The target is a bacterial DUF559 domain-containing protein.

Target sequence: MTKNKIIPYKPYLKELARELRKNSTIAKVLLWEQIKARRLGFQFHRQVPMDNYIVDFYCHELMLAIEVDGSTHDDEEAVQLDLKRQQKLGNYGVKFLRFEDVDIKNNVENVVKYIEEYIREIE

Starting minibinder sequence: HSRLRREIRALRRRLRALFRRARRIAQLNAIVGAPNPELDAAGAATVQQIKRVTRELRRVERALQ

Backbone model:
């Protein structure tokens, strides 16, 4: 606990995170069922406020964020803003894995295998 | 219950739009990079709208059962 860096966040994001948890997409539900309760050996949390953003899944121990993209039709501006978000959170030491929601819906087992392999490389 | 199903679809569309607005406010805050009371107020107001629509959606979903 005291070893984990606290990233401050805008106050309204706490309540927004609660609403996101109430309104989770099917892909996020499927992935959460595989990683919750330390199923991969590490504690993940859902919809974690950081800075100006909310991260879909986050493990404090690993400083690992896992993002699920719910859209396959991002425009150029949205892609650039997303890169800036990752760079800013990366400056805090946050690492990112990103998956498309269709990949999770089609084969969540393969996504989990990838996450496990990644964790072995960074722990 | 075609009326209730139409209402659920409308509430879900509104909810998606509100979450998109919340994401846009977060993006604008990141661009500004400094405290901005108007953006913070807009974010908080958007969250209150999300809460209201979520409650209504749940109420209509219960009525459909």
């Amino acid at each position: 606990m005291t070893k984990n860096k606290i990233i401050p966040y805008k106050p309204y994001l706490k309540e927004l995170a609660r609403e996101l948890r109430k309104n989770s997409t099917i892909a996020k539900v499927l992935l959460w069922e595989q990683i919750k309760a330390r199923r991969l050996g590490f504690q993940f949390h859902r919809q974690v406020p950081m800075d100006n953003y909310i991260v879909d899944f986050y493990c404090h121990e690993l400083m690992l964020a896992i993002e699920v993209d719910g859209s396959t039709h991002d425009d150029e501006e949205a892609v650039q803003l997303d890169l800036k978000r990752q760079q800013k959170l990366g400056n805090y030491g946050v690492k990112f894995l990103r998956f498309e929601d269709v990949d999770i819906k089609n084969n969540v087992e393969n996504v989990v295998k990838y996450i496990e392999e990644y964790i072995r490389e960074i722990e | 219950h075609s009326r209730l199903r139409r209402e659920i679809r409308a509430l879900r569309r509104r909810l998606r739009a509100l979450f998109r607005r919340a994401r846009r406010i977060a993006q604008l805050n990141a661009i500004v990079g400094a405290p901005n009371p108007e953006l913070d107020a807009a974010g908080a107001a958007t969250v209150q709208q999300i809460k209201r629509v979520t409650r209504e959606l749940r109420r209509v979903e219960r009525a459909l059962q």

All structures and binding outcomes described here are predictions from a model, not experimental measurements.

The first mutant, Ala30Gly, leaves predicted binding essentially unchanged from the parent, meaning the best design so far, which here is the starting sequence. Ala30, in the binder's first helix, rests against target Tyr53, whereas glycine only grazes Asn52, Tyr53 and Lys88. The alanine methyl group appears to contribute little, and the swap is not kept.

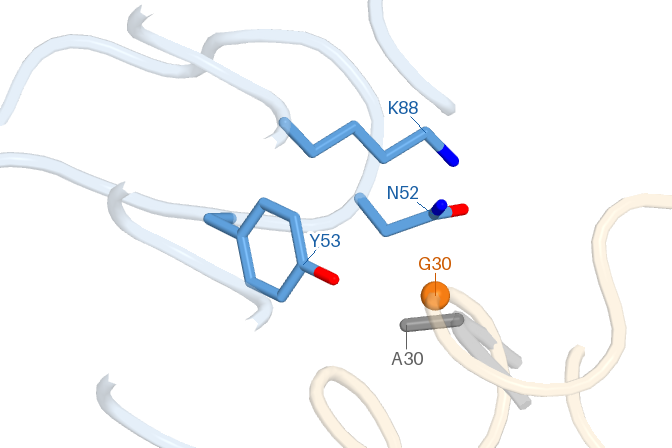
Ala30Gly near target Asn52, Tyr53 and Lys88, with the old side chain in gray, the new one in orange and target residues in blue. Throughout, dashed lines are the polar contacts of just the one model drawn; the description keeps to bonds found in a majority of the models.

Phe19Gln/Ala30Leu/Ile50Met is predicted to weaken binding severely. In the parent, Phe19 of the first helix lies against target Leu16, Glu19, Leu20 and Asn23, Ala30 meets Tyr53, and Ile50 of the second helix meets Glu19. The mutant cannot be placed reliably on the target, so its contacts are unknown. Putting a polar amide where an aromatic ring covered leucines is a plausible cause, although the three swaps cannot be separated.

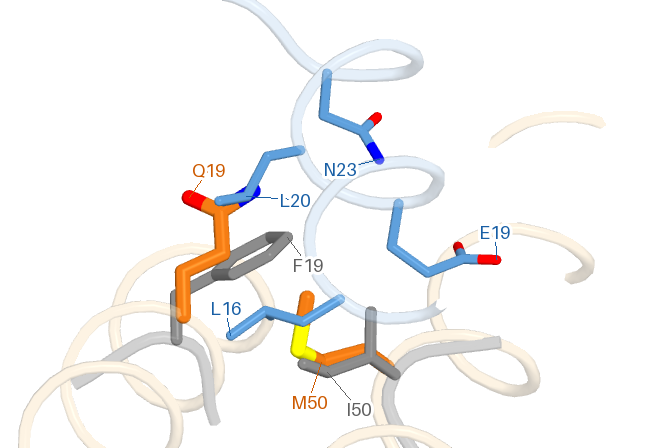
Phe19Gln and Ile50Met with target Leu16, Glu19, Leu20 and Asn23.

Ala26Met is predicted to strengthen binding. Ala26, in the first helix, makes only marginal contact with target Tyr12 and Asn52. Methionine reaches Leu13 and Leu16 on a target helix as well as Tyr53 and Ile54 on a strand. Its long, flexible, nonpolar side chain probably fills hydrophobic space that alanine leaves empty. This mutant becomes the parent.

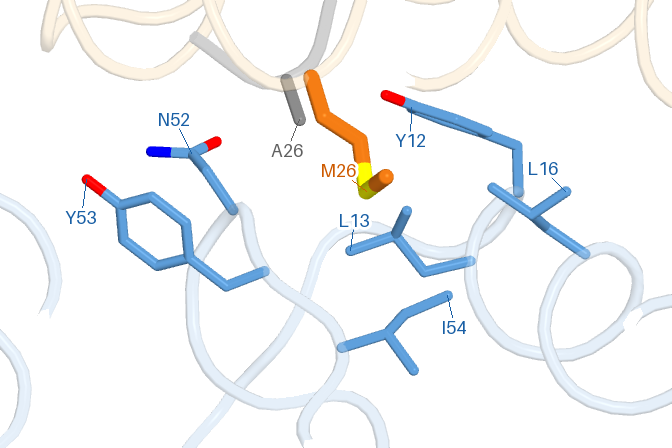
Ala26Met with target Tyr12, Leu13, Leu16, Asn52, Tyr53 and Ile54.

With Ile25Leu, predicted binding is about the same. Both isomers only brush target Tyr12 from the first helix, so the change of branching has little surface to act on. Binder Lys51 gains some packing against target Glu15, without evident benefit, and the parent keeps Ile25.

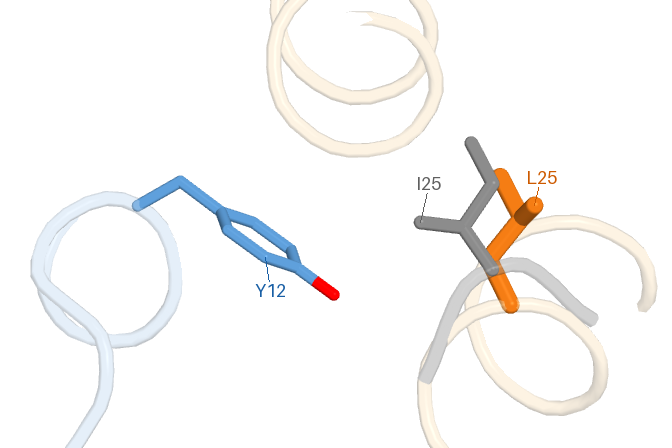
Ile25Leu beside target Tyr12.

Phe19Glu/Asn36Leu/Asp40Arg is predicted to destabilize the complex greatly, and no dependable binding mode emerges. In the parent, loop residue Asn36 sits at the fringe of target Lys10, while Asp40 in the second helix forms a salt bridge with that lysine. Arginine would turn this attraction into a pairing of like charges, and glutamate in place of Phe19 would bring an acid up to the target's Leu16, Leu20 and Glu19. Either could account for the loss, and the mutant is discarded.

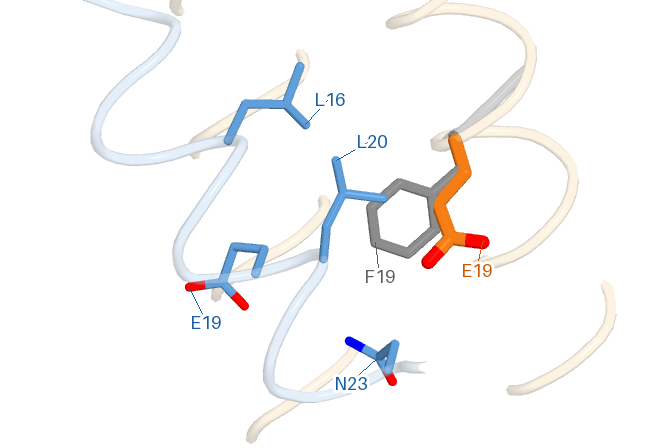
Phe19Glu, laid onto the parent's pose, with target Leu16, Glu19, Leu20 and Asn23.

Ala30Val has no appreciable effect on predicted binding. Valine preserves the contact with target Tyr53 and extends to Leu81 and Lys84, and binder Arg24 gains a salt bridge with target Glu77. These added contacts bring no clear advantage. Together with the glycine mutant, this suggests that position 30 accepts several small residues, and alanine stays.

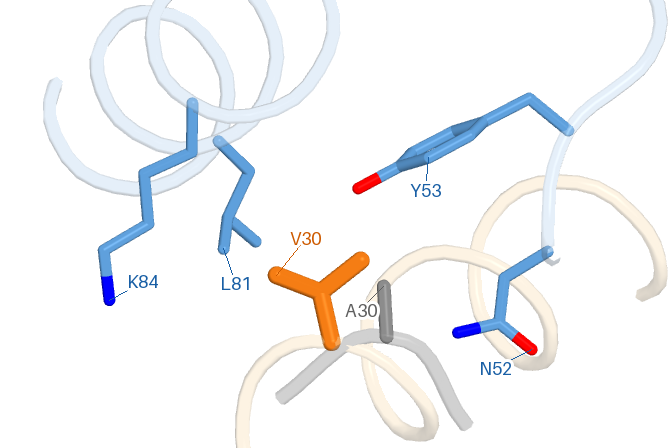
Ala30Val with target Asn52, Tyr53, Leu81 and Lys84.

Predicted binding is also maintained with Lys51His. Lys51, in the second helix, forms a salt bridge with target Glu15 and lies along Glu19. Histidine gives up the salt bridge but stays against Glu19 and hydrogen bonds to it. One polar interaction may compensate for the other on this acidic surface, and the parent is unchanged.

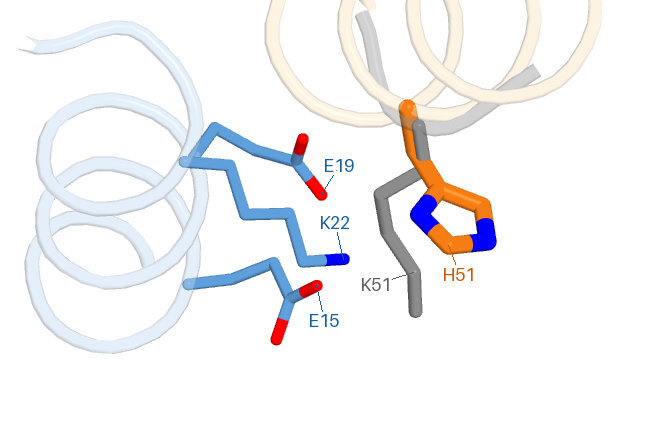
Lys51His with target Glu15, Glu19 and Lys22.

For Lys51Val, predicted binding is reduced. Valine touches both target Glu15 and Glu19 but can offer their carboxylates neither a charge nor a hydrogen bond. Since histidine is tolerated, the missing salt bridge is unlikely to be the whole explanation. The cost more probably comes from placing a nonpolar group beside the acids, perhaps compounded by valine's low helix propensity. Lys51 is retained.

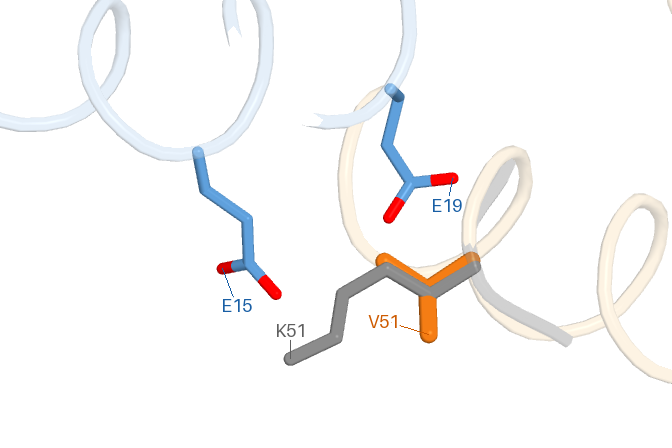
Lys51Val with target Glu15 and Glu19.

Gln48Arg/Ile50Tyr/Thr54Leu is predicted to weaken binding sharply. All three positions lie in the second helix, where the parent's Gln48 hydrogen bonds to target Glu15, Ile50 contacts Glu19 and Thr54 hydrogen bonds to Asn23. The mutant's position on the target is too uncertain for contacts to be read. Leucine cannot replace the threonine hydroxyl, and tyrosine may crowd the interface, but neither effect is isolated. None of the swaps is kept.

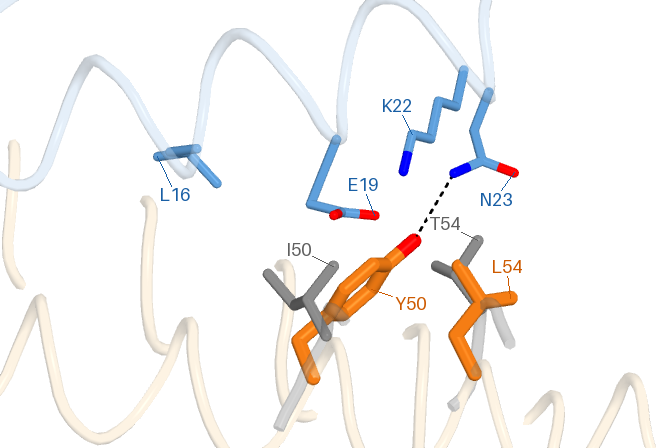
Ile50Tyr and Thr54Leu with target Leu16, Glu19, Lys22 and Asn23.

Arg58His makes little difference to predicted binding. Late in the second helix, Arg58 hydrogen bonds to target Asn23 and to the backbone of Lys22, while the shorter histidine scarcely reaches either. These bonds appear dispensable, perhaps because water competes well for them at the edge of the interface. The parent remains as it was.

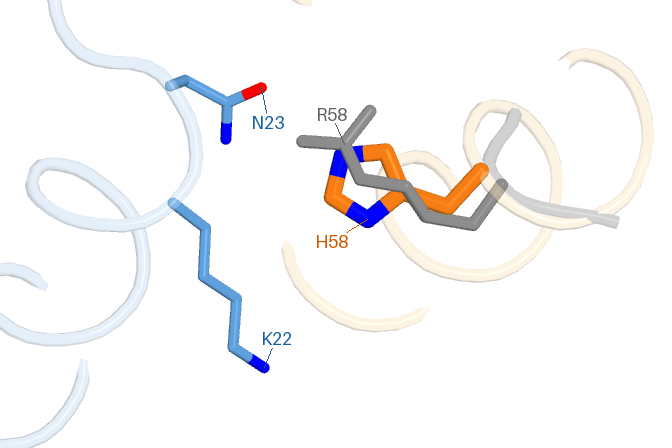
Arg58His near target Lys22 and Asn23.

Met26Val is predicted to destabilize the complex. Valine contacts target Tyr12 and loses methionine's hold on Leu13, Leu16, Tyr53 and Ile54. Both residues are nonpolar, so hydrophobicity alone does not seem sufficient here. As the comparison with alanine also implies, the side chain probably needs the length to reach this cluster, and Met26 stays.

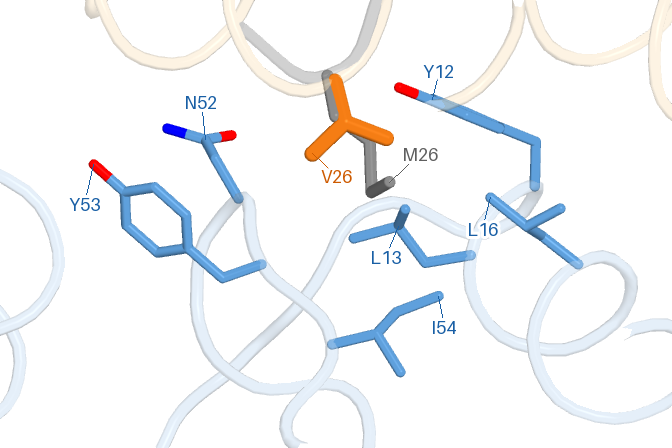
Met26Val with target Tyr12, Leu13, Leu16, Asn52, Tyr53 and Ile54.

Predicted binding is greatly reduced for Phe19Leu/Gly43Leu/Gln48Met. Leucine at binder position 19 keeps target Leu20 but loses Leu16, Glu19 and Asn23. In the second helix, Leu43 settles against target Tyr12, which glycine hardly touched, and Met48 has no lasting contact to replace the hydrogen bond to Glu15.

Elsewhere, binder Met26 loses target Leu16, and binder Arg23 comes close to the like-charged target Lys28. New contacts from binder Leu15 to target Asn23 and from binder Arg24 to target Glu77 do not make up the deficit. Poorer coverage of Leu16 may be important, but it cannot be assigned to one swap. The mutant is dropped.

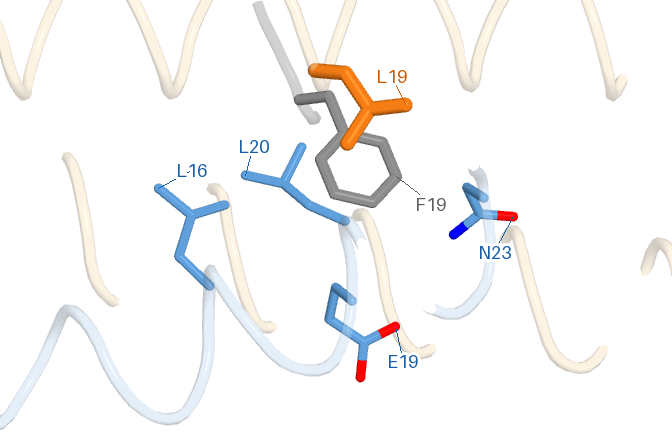
Phe19Leu with target Leu16, Glu19, Leu20 and Asn23.

Ile25Met/Gly43Leu/Ala44Phe is predicted to weaken binding. All three original residues lie just within reach of target Tyr12. After the swaps, only Leu43 engages the ring, and neither Met25 nor Phe44 holds a persistent target contact. Binder Ala30 and Ile31 pick up target Asn52 and Lys84, respectively. The contacts do not readily explain the decline, though the added bulk may fit poorly around Tyr12. The parent is retained.

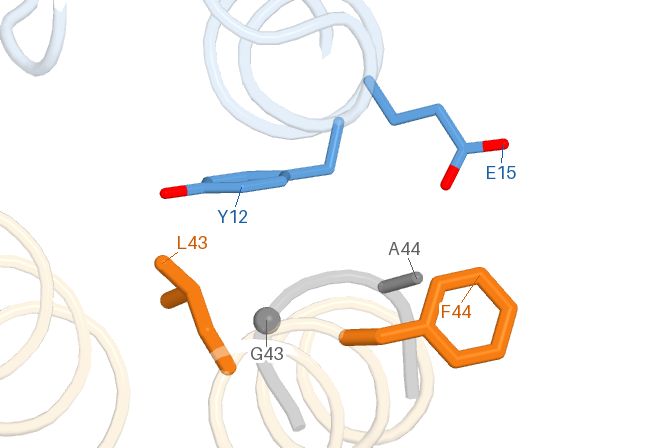
Gly43Leu and Ala44Phe with target Tyr12 and Glu15.

A large predicted destabilization of the complex follows Phe19Ala/Asn29Arg/Ala30Ser, for which no trustworthy arrangement of the two chains is found. Alanine removes the ring that covers target Leu16 and Leu20. Arginine replaces a first-helix asparagine that, in this parent, hydrogen bonds to target Tyr12, and serine puts a hydroxyl where a methyl met Tyr53. Every mutant lacking Phe19 has fared much worse, which suggests that the ring matters, although each carries other swaps too. This one is also set aside.

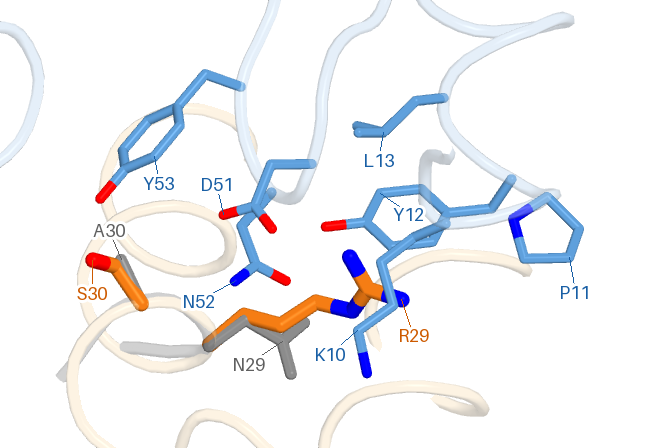
Asn29Arg and Ala30Ser, laid onto the parent's pose, with target Lys10, Pro11, Tyr12, Leu13, Asp51, Asn52 and Tyr53.

Predicted binding is improved by Asn29Gln. Glutamine preserves the hydrogen bond to target Tyr12 and adds packing against both Tyr12 and Lys10. The extra methylene group apparently lets the side chain lie along the target while its amide keeps the same partner. The mutant, carrying Met26 and Gln29, becomes the parent.

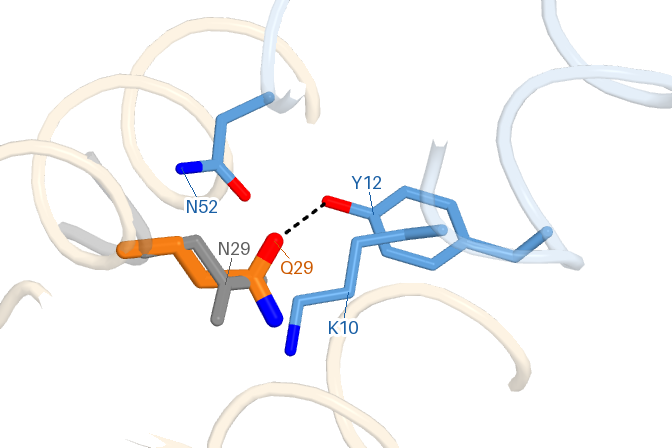
Asn29Gln with target Lys10, Tyr12 and Asn52.

Ala30Gly/Ala34Gly/Ala44Val is predicted to stabilize the complex. Gly30 trades alanine's contact with target Tyr53 for glancing ones with Asn52, Tyr53 and Lys84, and loop position 34 has no consistent target contact before or after. Val44 rests against target Tyr12, which alanine only skirted. Binder Val47 now also meets Tyr12, and the backbone of Met26 gains a hydrogen bond to target Asn52.

Closer packing around Tyr12 is a reasonable explanation, particularly as Ala30Gly alone was neutral in the starting design. However, the glycines may help the binder settle closer, and Val44 is not tested alone. All three swaps pass into the new parent.

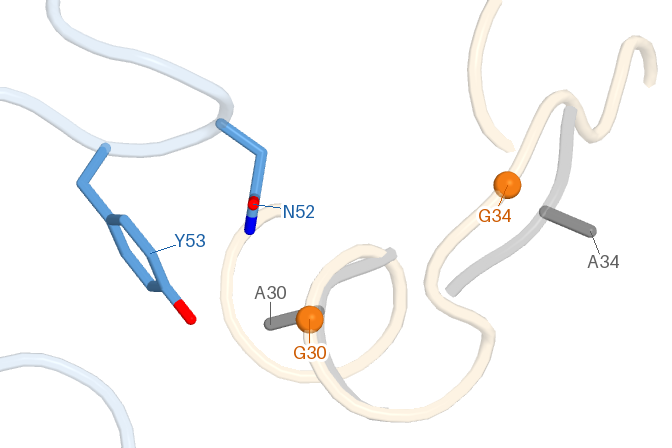
Ala30Gly and Ala34Gly, with target Asn52 and Tyr53.

With Lys51Arg, predicted binding is effectively unchanged. Arginine remains against target Glu19 but loses lysine's packing and salt bridge with Glu15. Like the histidine result, this indicates that the specific bridge is not essential. Lysine, histidine and arginine all offer polar nitrogen groups to an acidic surface, which may be what sets them apart from valine. The parent keeps lysine.

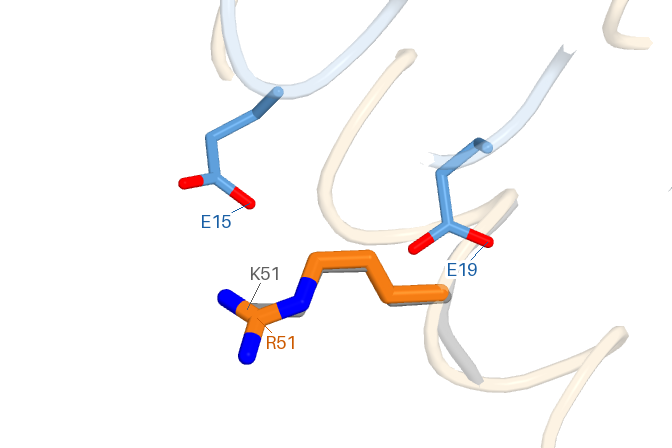
Lys51Arg with target Glu15 and Glu19.

Asp40Tyr is predicted to weaken binding substantially. Tyrosine gives up the salt bridge with target Lys10 and lies against Tyr12 instead. The binder shifts on the target, losing the Met26 backbone hydrogen bond to Asn52 and the Gln29 contact with Lys10. This single swap shows that position 40 is sensitive, although the lost charge and the added bulk may both contribute. Asp40 is retained.

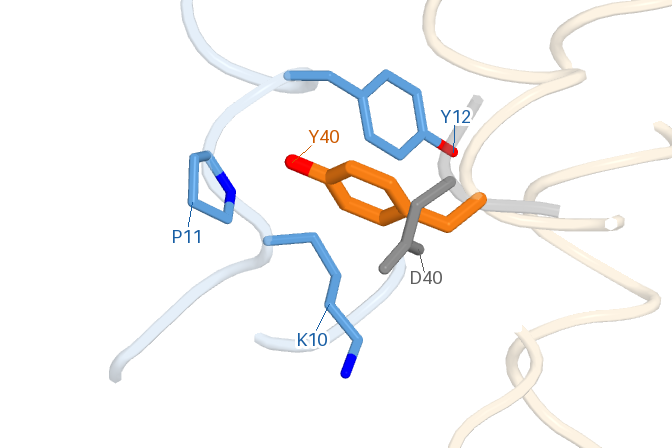
Asp40Tyr with target Lys10, Pro11 and Tyr12.

The best design overall is Ala26Met/Asn29Gln/Ala30Gly/Ala34Gly/Ala44Val. Its predicted binding is greatly improved over the starting design, and its interface is modelled with confidence.

Final sequence: HSRLRREIRALRRRLRALFRRARRIMQLQGIVGGPNPELDAAGVATVQQIKRVTRELRRVERALQ

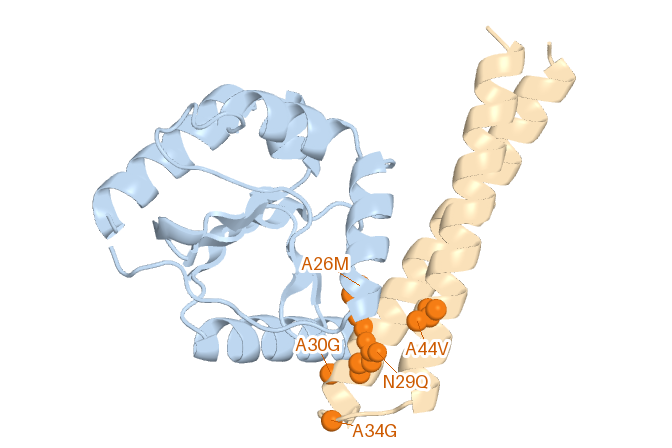
The final complex, with the target in pale blue, the binder in pale orange and side chains that differ from the start as orange spheres.

The predictions favor a binder that covers the target's hydrophobic patch with side chains of sufficient reach. A long, flexible nonpolar residue at binder position 26 spans target Leu13, Leu16, Tyr53 and Ile54, where alanine and valine fall short. An aromatic ring at position 19 covers target Leu16 and Leu20 and appears worth preserving, though that evidence comes only from combined swaps. Binder Ala22 and Val47 add to the packing on target Leu16, while Gln27 and Ile31 meet target Leu81. Around target Tyr12, the favored arrangement is a hydrogen-bonding glutamine at position 29 with compact valines at 44 and 47.

At the polar margins, the predictions favor aspartate at binder position 40 opposite target Lys10, and a basic or hydrogen-bond-donating residue at 51 beside target Glu15 and Glu19. The best design also keeps Ile50 against target Glu19, Thr54 hydrogen bonded to target Asn23 and Arg24 paired with target Glu77, none of which is tested alone. Binder positions 25, 30 and 58 tolerate the single swaps tried. The changes to avoid are a short side chain at 26, valine at 51 and tyrosine at 40, and, less certainly, replacing Phe19 or crowding target Tyr12 with large residues.